The target is a bacterial mRNA interferase, a type of enzyme that cleaves messenger RNA. The site spans its N-terminal tail and neighboring strands and loops, mixing hydrophobic and charged side chains. The binder is a nanobody. All structures and binding effects here come from computation, not experiment.

Target sequence: MAEIEIWRGDIVLVDLSGALGGEKKNDASIGARPCVVVQNDGGNRASPLTIVAPLNDAKQYKGYPTQVQVTPQDGVQKDCIVDCGHLRNIDRDARIQKWLGRLSAAAMTRVNEALKASLGL

Starting nanobody: QVQLQESGGGLVAAGGSLRLSCAASGNTFNITTMGWYRQAPGKERELVASITSDGRTAYADSVKGRFTISRDNAKNTVYLAMASLKPEDTAVYYCAADAHLWDFFGDGKVKSTTYWGQGTQVTVSS

Predicted starting complex, target first:
Amino acid sequence: MAEIEIWRGDIVLVDLSGALGGEKKNDASIGARPCVVVQNDGGNRASPLTIVAPLNDAKQYKGYPTQVQVTPQDGVQKDCIVDCGHLRNIDRDARIQKWLGRLSAAAMTRVNEALKASLGL
Amino acid sequence: QVQLQESGGGLVAAGGSLRLSCAASGNTFNITTMGWYRQAPGKERELVASITSDGRTAYADSVKGRFTISRDNAKNTVYLAMASLKPEDTAVYYCAADAHLWDFFGDGKVKSTTYWGQGTQVTVSS
């Protein structure tokens, strides 16, 4: 399918392989998984890199302020968690395989708060 | 499974217009991106245009400004309005749809499948 420009709040399929050491914590999955684009759109237009937060199974919720519970009402295919505690800086062309959807504005508001918690802001 | 059915192809004079349609049927609930590819004789299949379920579009440089993709999600149908047609637009046009199933069992994989239509011929005469 044609290359789609990515925007903050997009859900994309990302190859997270090649993780080293502690990068595998909390989800050592090798291969492609759904992620939410969290980098600002100025950066998304100007850089070959972007920043993503992975989506994890809803069963991995532990109540951390860095975790955001989302449901199909928010644009995901099933109940899951946006894991803002395990951000990845990735090359868009090398790692993003597919566009999977877009999070609701309401969910992205909660992601913004989780990112502040994750980054000490 | 998803079935894609194109229509609207045919013979048209240079400078003319055509509108292609592609209807998806079957298990369409997990389709995200739909689009059009084309293949001229002796050439590789190339992307023409794509549209996401939220309406975001992309076009090949060779068709920008002349072709418009649109989508009716309620009908699971994508359209390609082709204007200012040139002989080099002559090709078989294929509808394509990306579908995804999220599976968090095991390693959190996503099953991705691209479905293809059978193609519709567009011929642009001088």

Numbering runs sequentially along each chain rather than following an antibody scheme. Substitutions are always in the binder, and three-letter names such as Trp99 refer to the target unless marked as the binder's.

Trial 1 changes methionine 34 to tryptophan and glycine 35 to methionine in CDR1, and serine 50 to methionine in CDR2. The serine rests against the target's Met1, which the other two only graze. The variant is superior by the score and becomes the current lead. Binder Met50 now meets Ile4, while the new CDR1 residues make no lasting contact and several binder positions let go of Met1. A longer hydrophobic side chain plausibly suits Ile4, though the substitutions share the credit.

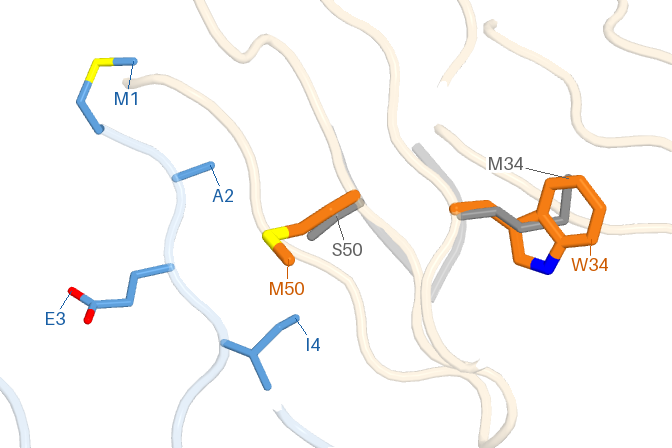
Serine 50 to methionine and methionine 34 to tryptophan near Met1 through Ile4, with old side chains gray, new ones orange and target residues blue. These views use one predicted model apiece and draw its polar contacts as dashes; some don't hold up in repeat predictions, and the text doesn't count them.

Trial 2 takes serine 53 to asparagine and tyrosine 59 to arginine, CDR2 positions that brush Trp99 and Ala2, respectively. The calculation is indifferent, and the lead stays. Both replacements remain just as peripheral.

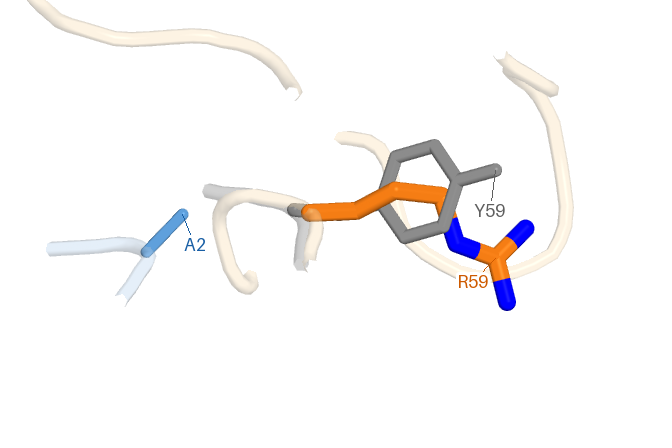
Tyrosine 59 to arginine beside Ala2.

Trial 3 combines alanine 58 to serine, histidine 100 to asparagine and tryptophan 102 to isoleucine. The alanine lies along Ala2, Glu3 and Ile4. In CDR3, the histidine contacts Lys98 and Leu100, and the tryptophan nestles among Ile11, Pro34, Leu55, Val76, Gln77 and Leu100. Computed binding goes down. The serine keeps only Glu3, and although the asparagine hydrogen-bonds to Lys98, the isoleucine packs against Pro34 alone. It is probably too small for this broad hydrophobic patch.

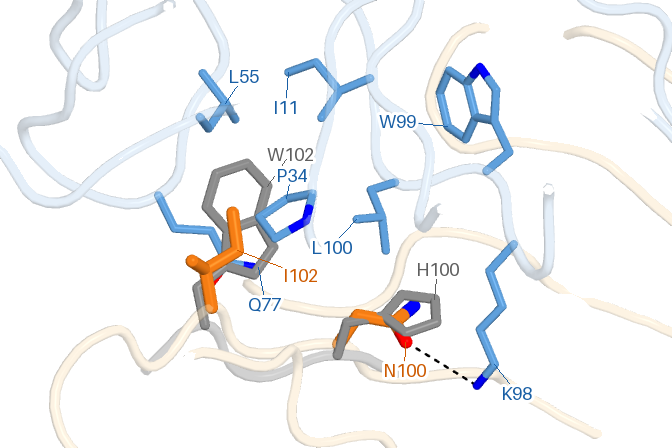
Tryptophan 102 to isoleucine and histidine 100 to asparagine, with Ile11, Pro34, Leu55, Gln77, Lys98 and Leu100.

Trial 4 changes aspartate 54 to asparagine, arginine 56 to threonine and phenylalanine 104 to tyrosine. The aspartate touches Trp99. The arginine lies against Ile4, Trp7 and Trp99, hydrogen-bonds to the Glu5 backbone and forms a salt bridge with Asp10. The phenylalanine sits among Pro34, Leu55, Asn56, Asp57, Lys78 and Cys80. The result is a large predicted loss. No reliable binding arrangement emerges, so the contacts cannot tell us which substitution is responsible.

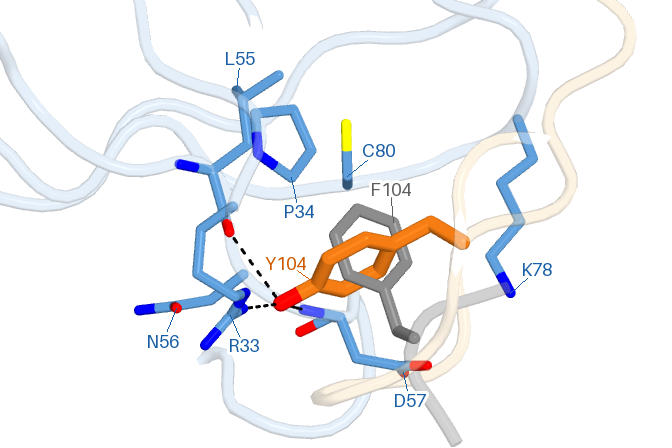
Phenylalanine 104 to tyrosine, with Pro34, Leu55, Asn56, Asp57, Lys78 and Cys80.

Trial 5 pairs tyrosine 59 to phenylalanine, at the rim near Ala2, with valine 110 to isoleucine, where CDR3 meets Leu13 and Pro34. Computed binding is about level, and the lead is unchanged. Both replacements keep their partners, suggesting that position 110 has room for a slightly larger hydrophobic group.

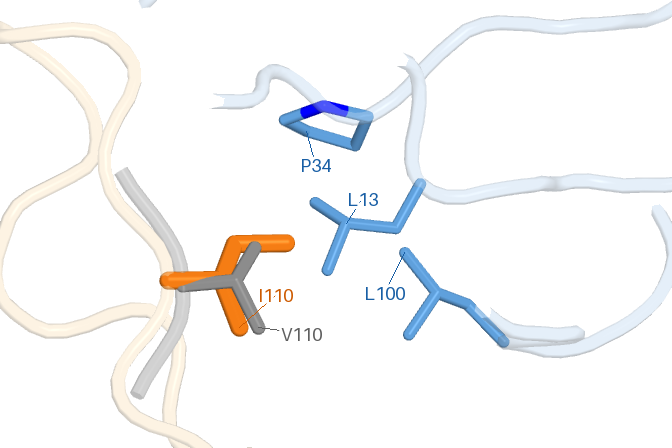
Valine 110 to isoleucine, with Leu13, Pro34 and Leu100.

Trial 6 brings phenylalanine 29 to leucine, arginine 56 to asparagine and tyrosine 59 to phenylalanine. The aromatics lightly touch Gln77 and Ala2, while the arginine reaches Asp10. The set is disfavored by the calculation. The leucine loses contact, and the short, neutral asparagine gives up the salt bridge and backbone hydrogen bond, only skimming Ile4, Glu5 and Trp7. That is the likeliest cause, since the same change at 59 was tolerated in trial 5.

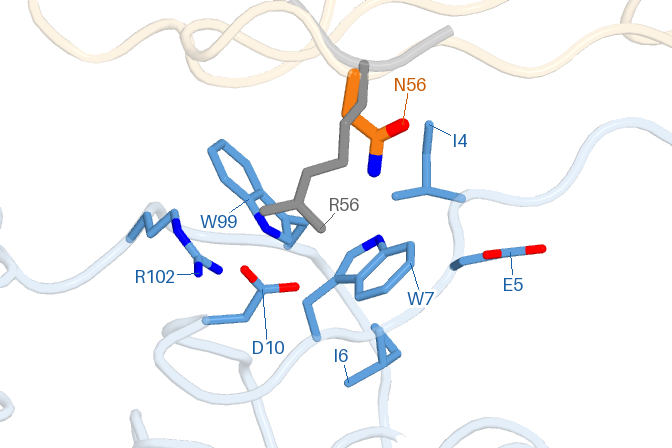
Arginine 56 to asparagine, with Ile4, Glu5, Trp7 and Asp10.

Trial 7 changes aspartate 54 to glutamate and phenylalanine 105 to glycine, whose original side chains rest on Trp99 and Asp57, respectively. This is a predicted gain, and both substitutions join those of trial 1 in the current lead. The glutamate still lies against Trp99, and the glycine has no stable partner. These contacts do not explain the improvement.

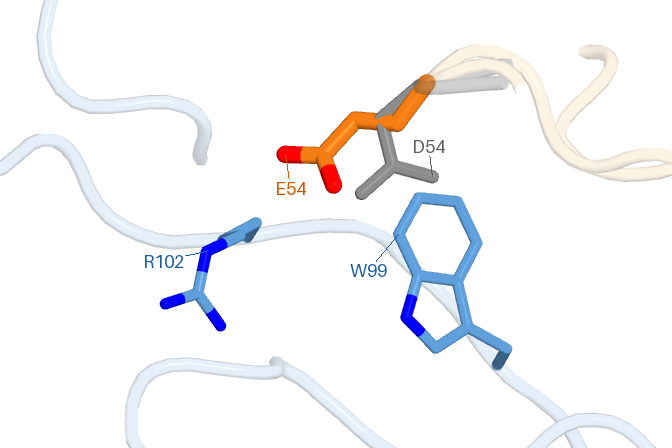
Aspartate 54 to glutamate near Trp99 and Arg102.

Trial 8 takes tyrosine 59 to lysine, aspartate 98 to glycine and phenylalanine 104 to methionine. The tyrosine grazes Met1 and Ala2, the aspartate forms a salt bridge with the target's Lys98, and the phenylalanine spans the patch from Pro34 to Cys80. The variant is far inferior by the score. The lysine stays marginal, the glycine abandons the salt bridge, and the methionine no longer reaches Cys80. Losing both a charge pair and a rigid ring may account for the drop.

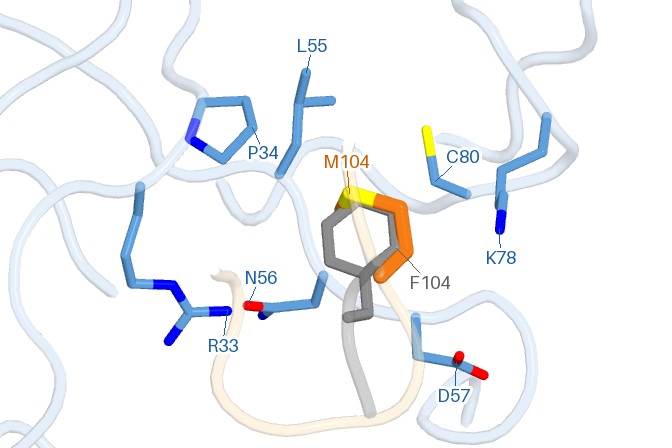
Phenylalanine 104 to methionine, with Pro34, Leu55, Asp57, Lys78 and Cys80.

Trial 9 changes threonine 52 to tyrosine, alanine 58 to tryptophan and histidine 100 to asparagine. The threonine and alanine both contact Ile4, and the histidine touches Lys98 and Leu100. Computed binding falls sharply. Both new aromatics lose Ile4, as does binder Met50, and the asparagine loses Lys98. The bulky rings may crowd the target's tail away from CDR2.

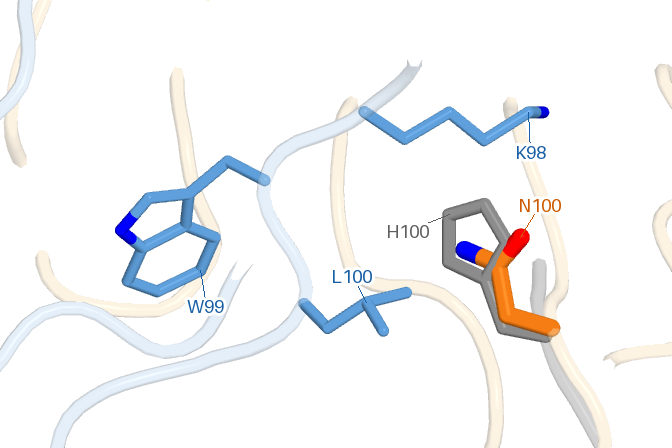
Histidine 100 to asparagine, with Lys98, Trp99 and Leu100.

Trial 10 combines asparagine 30 to tyrosine, aspartate 107 to tyrosine and valine 110 to arginine. The asparagine brushes Gln77, the aspartate has no regular partner, and the valine contacts Leu13 and Pro34. This is computed to be strongly unfavorable. Binder Tyr30 settles against Gln77, but the new residues at 107 and 110 hold on to nothing. A charged arginine seems ill suited to a spot that accepts valine or isoleucine.

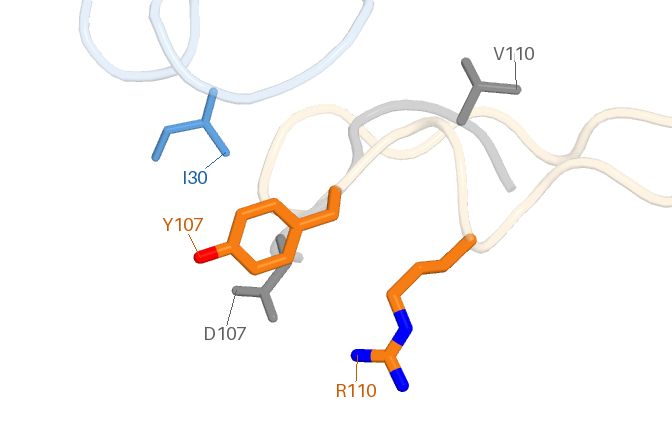
Valine 110 to arginine and aspartate 107 to tyrosine with target Ile30, the old binder overlaid on the new pose.

Trial 11 changes threonine 32 to isoleucine, leucine 101 to proline and serine 112 to arginine. The threonine hydrogen-bonds to the Trp99 backbone, while the leucine and serine skim Gln77 and Leu13. A large predicted loss follows. The isoleucine still packs but has no hydroxyl for that bond, and the arginine brings positive charge close to Lys98. Binder His100 and Trp102 also lose their backbone hydrogen bonds to Gln77, perhaps because the proline between them reshapes the loop.

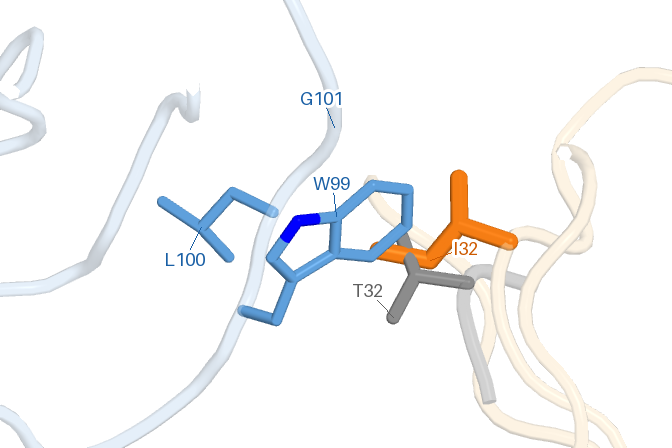
Threonine 32 to isoleucine, with Trp99, Leu100 and Gly101.

Trial 12 takes arginine 56 to proline, aspartate 98 to glutamate and lysine 109 to tyrosine. The originals form salt bridges with Asp10, Lys98 and Asp27, respectively. The variant is inferior by the score. The glutamate preserves its bridge, but the proline merely grazes Ile4, and the tyrosine lies against Arg33 and Pro34 without engaging Asp27. The added packing apparently cannot replace the lost interactions.

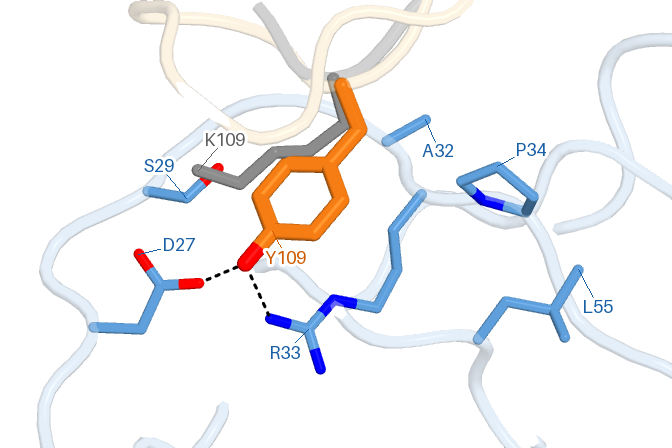
Lysine 109 to tyrosine, with Asp27, Arg33 and Pro34.

Trial 13 changes phenylalanine 29 to leucine, near Gln77, along with tryptophan 102 to phenylalanine and phenylalanine 104 to arginine, the rings sharing Pro34 and Leu55. The calculation strongly disfavors this set and finds no dependable pose. Shrinking one ring and replacing the other with a charge could undermine the hydrophobic center, but there are no contacts to confirm it.

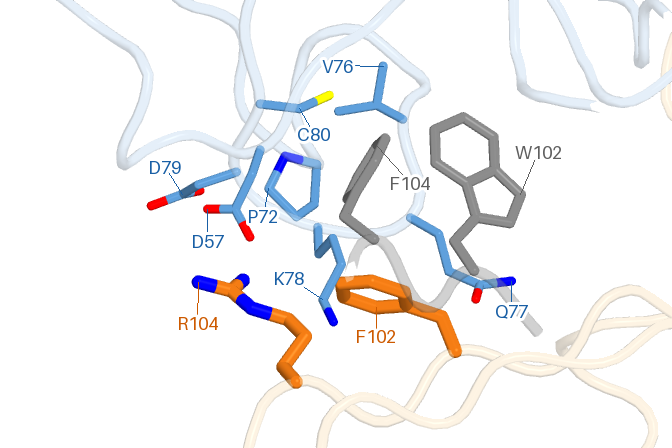
Tryptophan 102 to phenylalanine and phenylalanine 104 to arginine, overlaid on the earlier design's pose, with Asp57, Val76, Gln77, Lys78 and Cys80.

Trial 14 combines asparagine 30 to tyrosine, glutamate 54 to tyrosine and serine 112 to methionine. The glutamate rests on Trp99, and the others lightly touch Gln77 and Leu13. Computed binding goes down steeply. Yet each replacement gains contact: position 30 with Gln77, 54 with Arg102, and 112 with Leu13 and Lys98. Binder Thr32 loses its hydrogen bond to Trp99, which may contribute, but the size of the drop is largely unexplained.

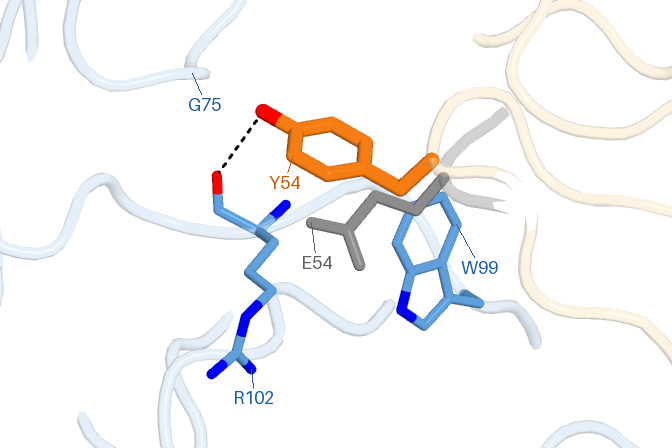
Glutamate 54 to tyrosine, with Gly75, Trp99 and Arg102.

Trial 15 changes arginine 56 to glutamine and tyrosine 59 to glutamine. The arginine engages Ile4, Glu5, Trp7 and Asp10, while the tyrosine skims the tip of the tail. The pair is computed to be unfavorable. Binder Gln56 keeps Ile4 and the Glu5 hydrogen bond but loses Trp7 and the salt bridge, and Gln59 stays peripheral. Arginine's reach and charge both appear to matter.

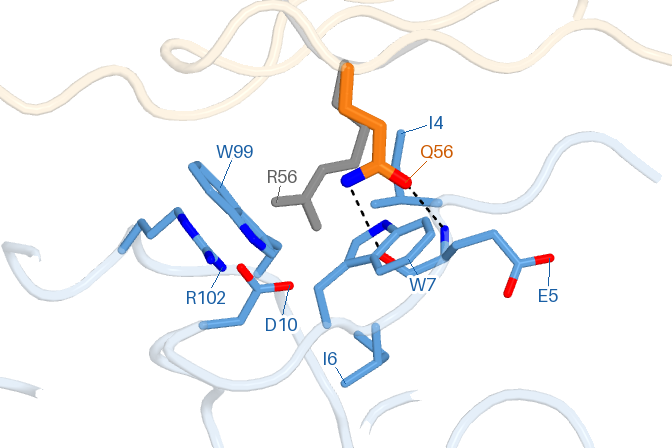
Arginine 56 to glutamine, with Ile4, Glu5, Trp7 and Asp10.

The best design overall comes from trial 7. It carries tryptophan 34, methionine 35, methionine 50, glutamate 54 and glycine 105, has a confidently modelled interface, and is superior to the start by the score.

Final nanobody: QVQLQESGGGLVAAGGSLRLSCAASGNTFNITTWMWYRQAPGKERELVAMITSEGRTAYADSVKGRFTISRDNAKNTVYLAMASLKPEDTAVYYCAADAHLWDFGGDGKVKSTTYWGQGTQVTVSS

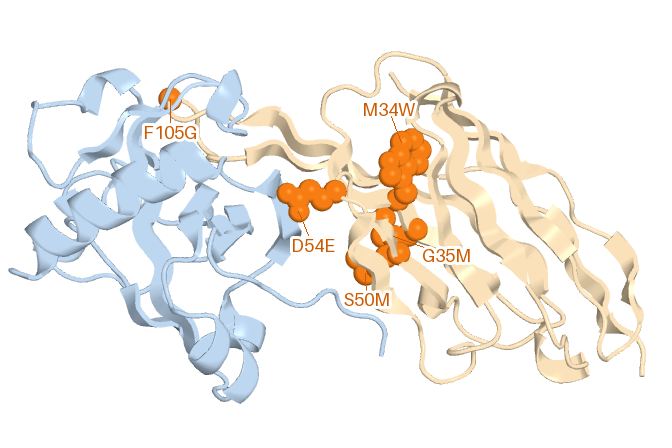
The final complex, target pale blue and binder pale orange, with side chains that differ from the start as orange spheres.

Although substitutions were always made in groups, the predictions favor a consistent pattern. CDR3 supplies the hydrophobic center, with tryptophan at 102 and phenylalanine at 104 over Pro34 and Leu55, and valine or isoleucine at 110 against Leu13. Around it, the favored designs keep arginine at 56 for Asp10, an acid at 98 for Lys98, lysine at 109 for Asp27, histidine at 100, and threonine at 32 for the Trp99 backbone. Against Ile4, they use methionine at 50 and compact residues at 52 and 58, while position 59 appears permissive.

The calculations argue against sets that shrink the central rings, remove salt bridges, crowd the target's tail, or put arginine at 110 or 112. They also favor keeping the CDR3 backbone hydrogen-bonded to Gln77, with no proline at 101.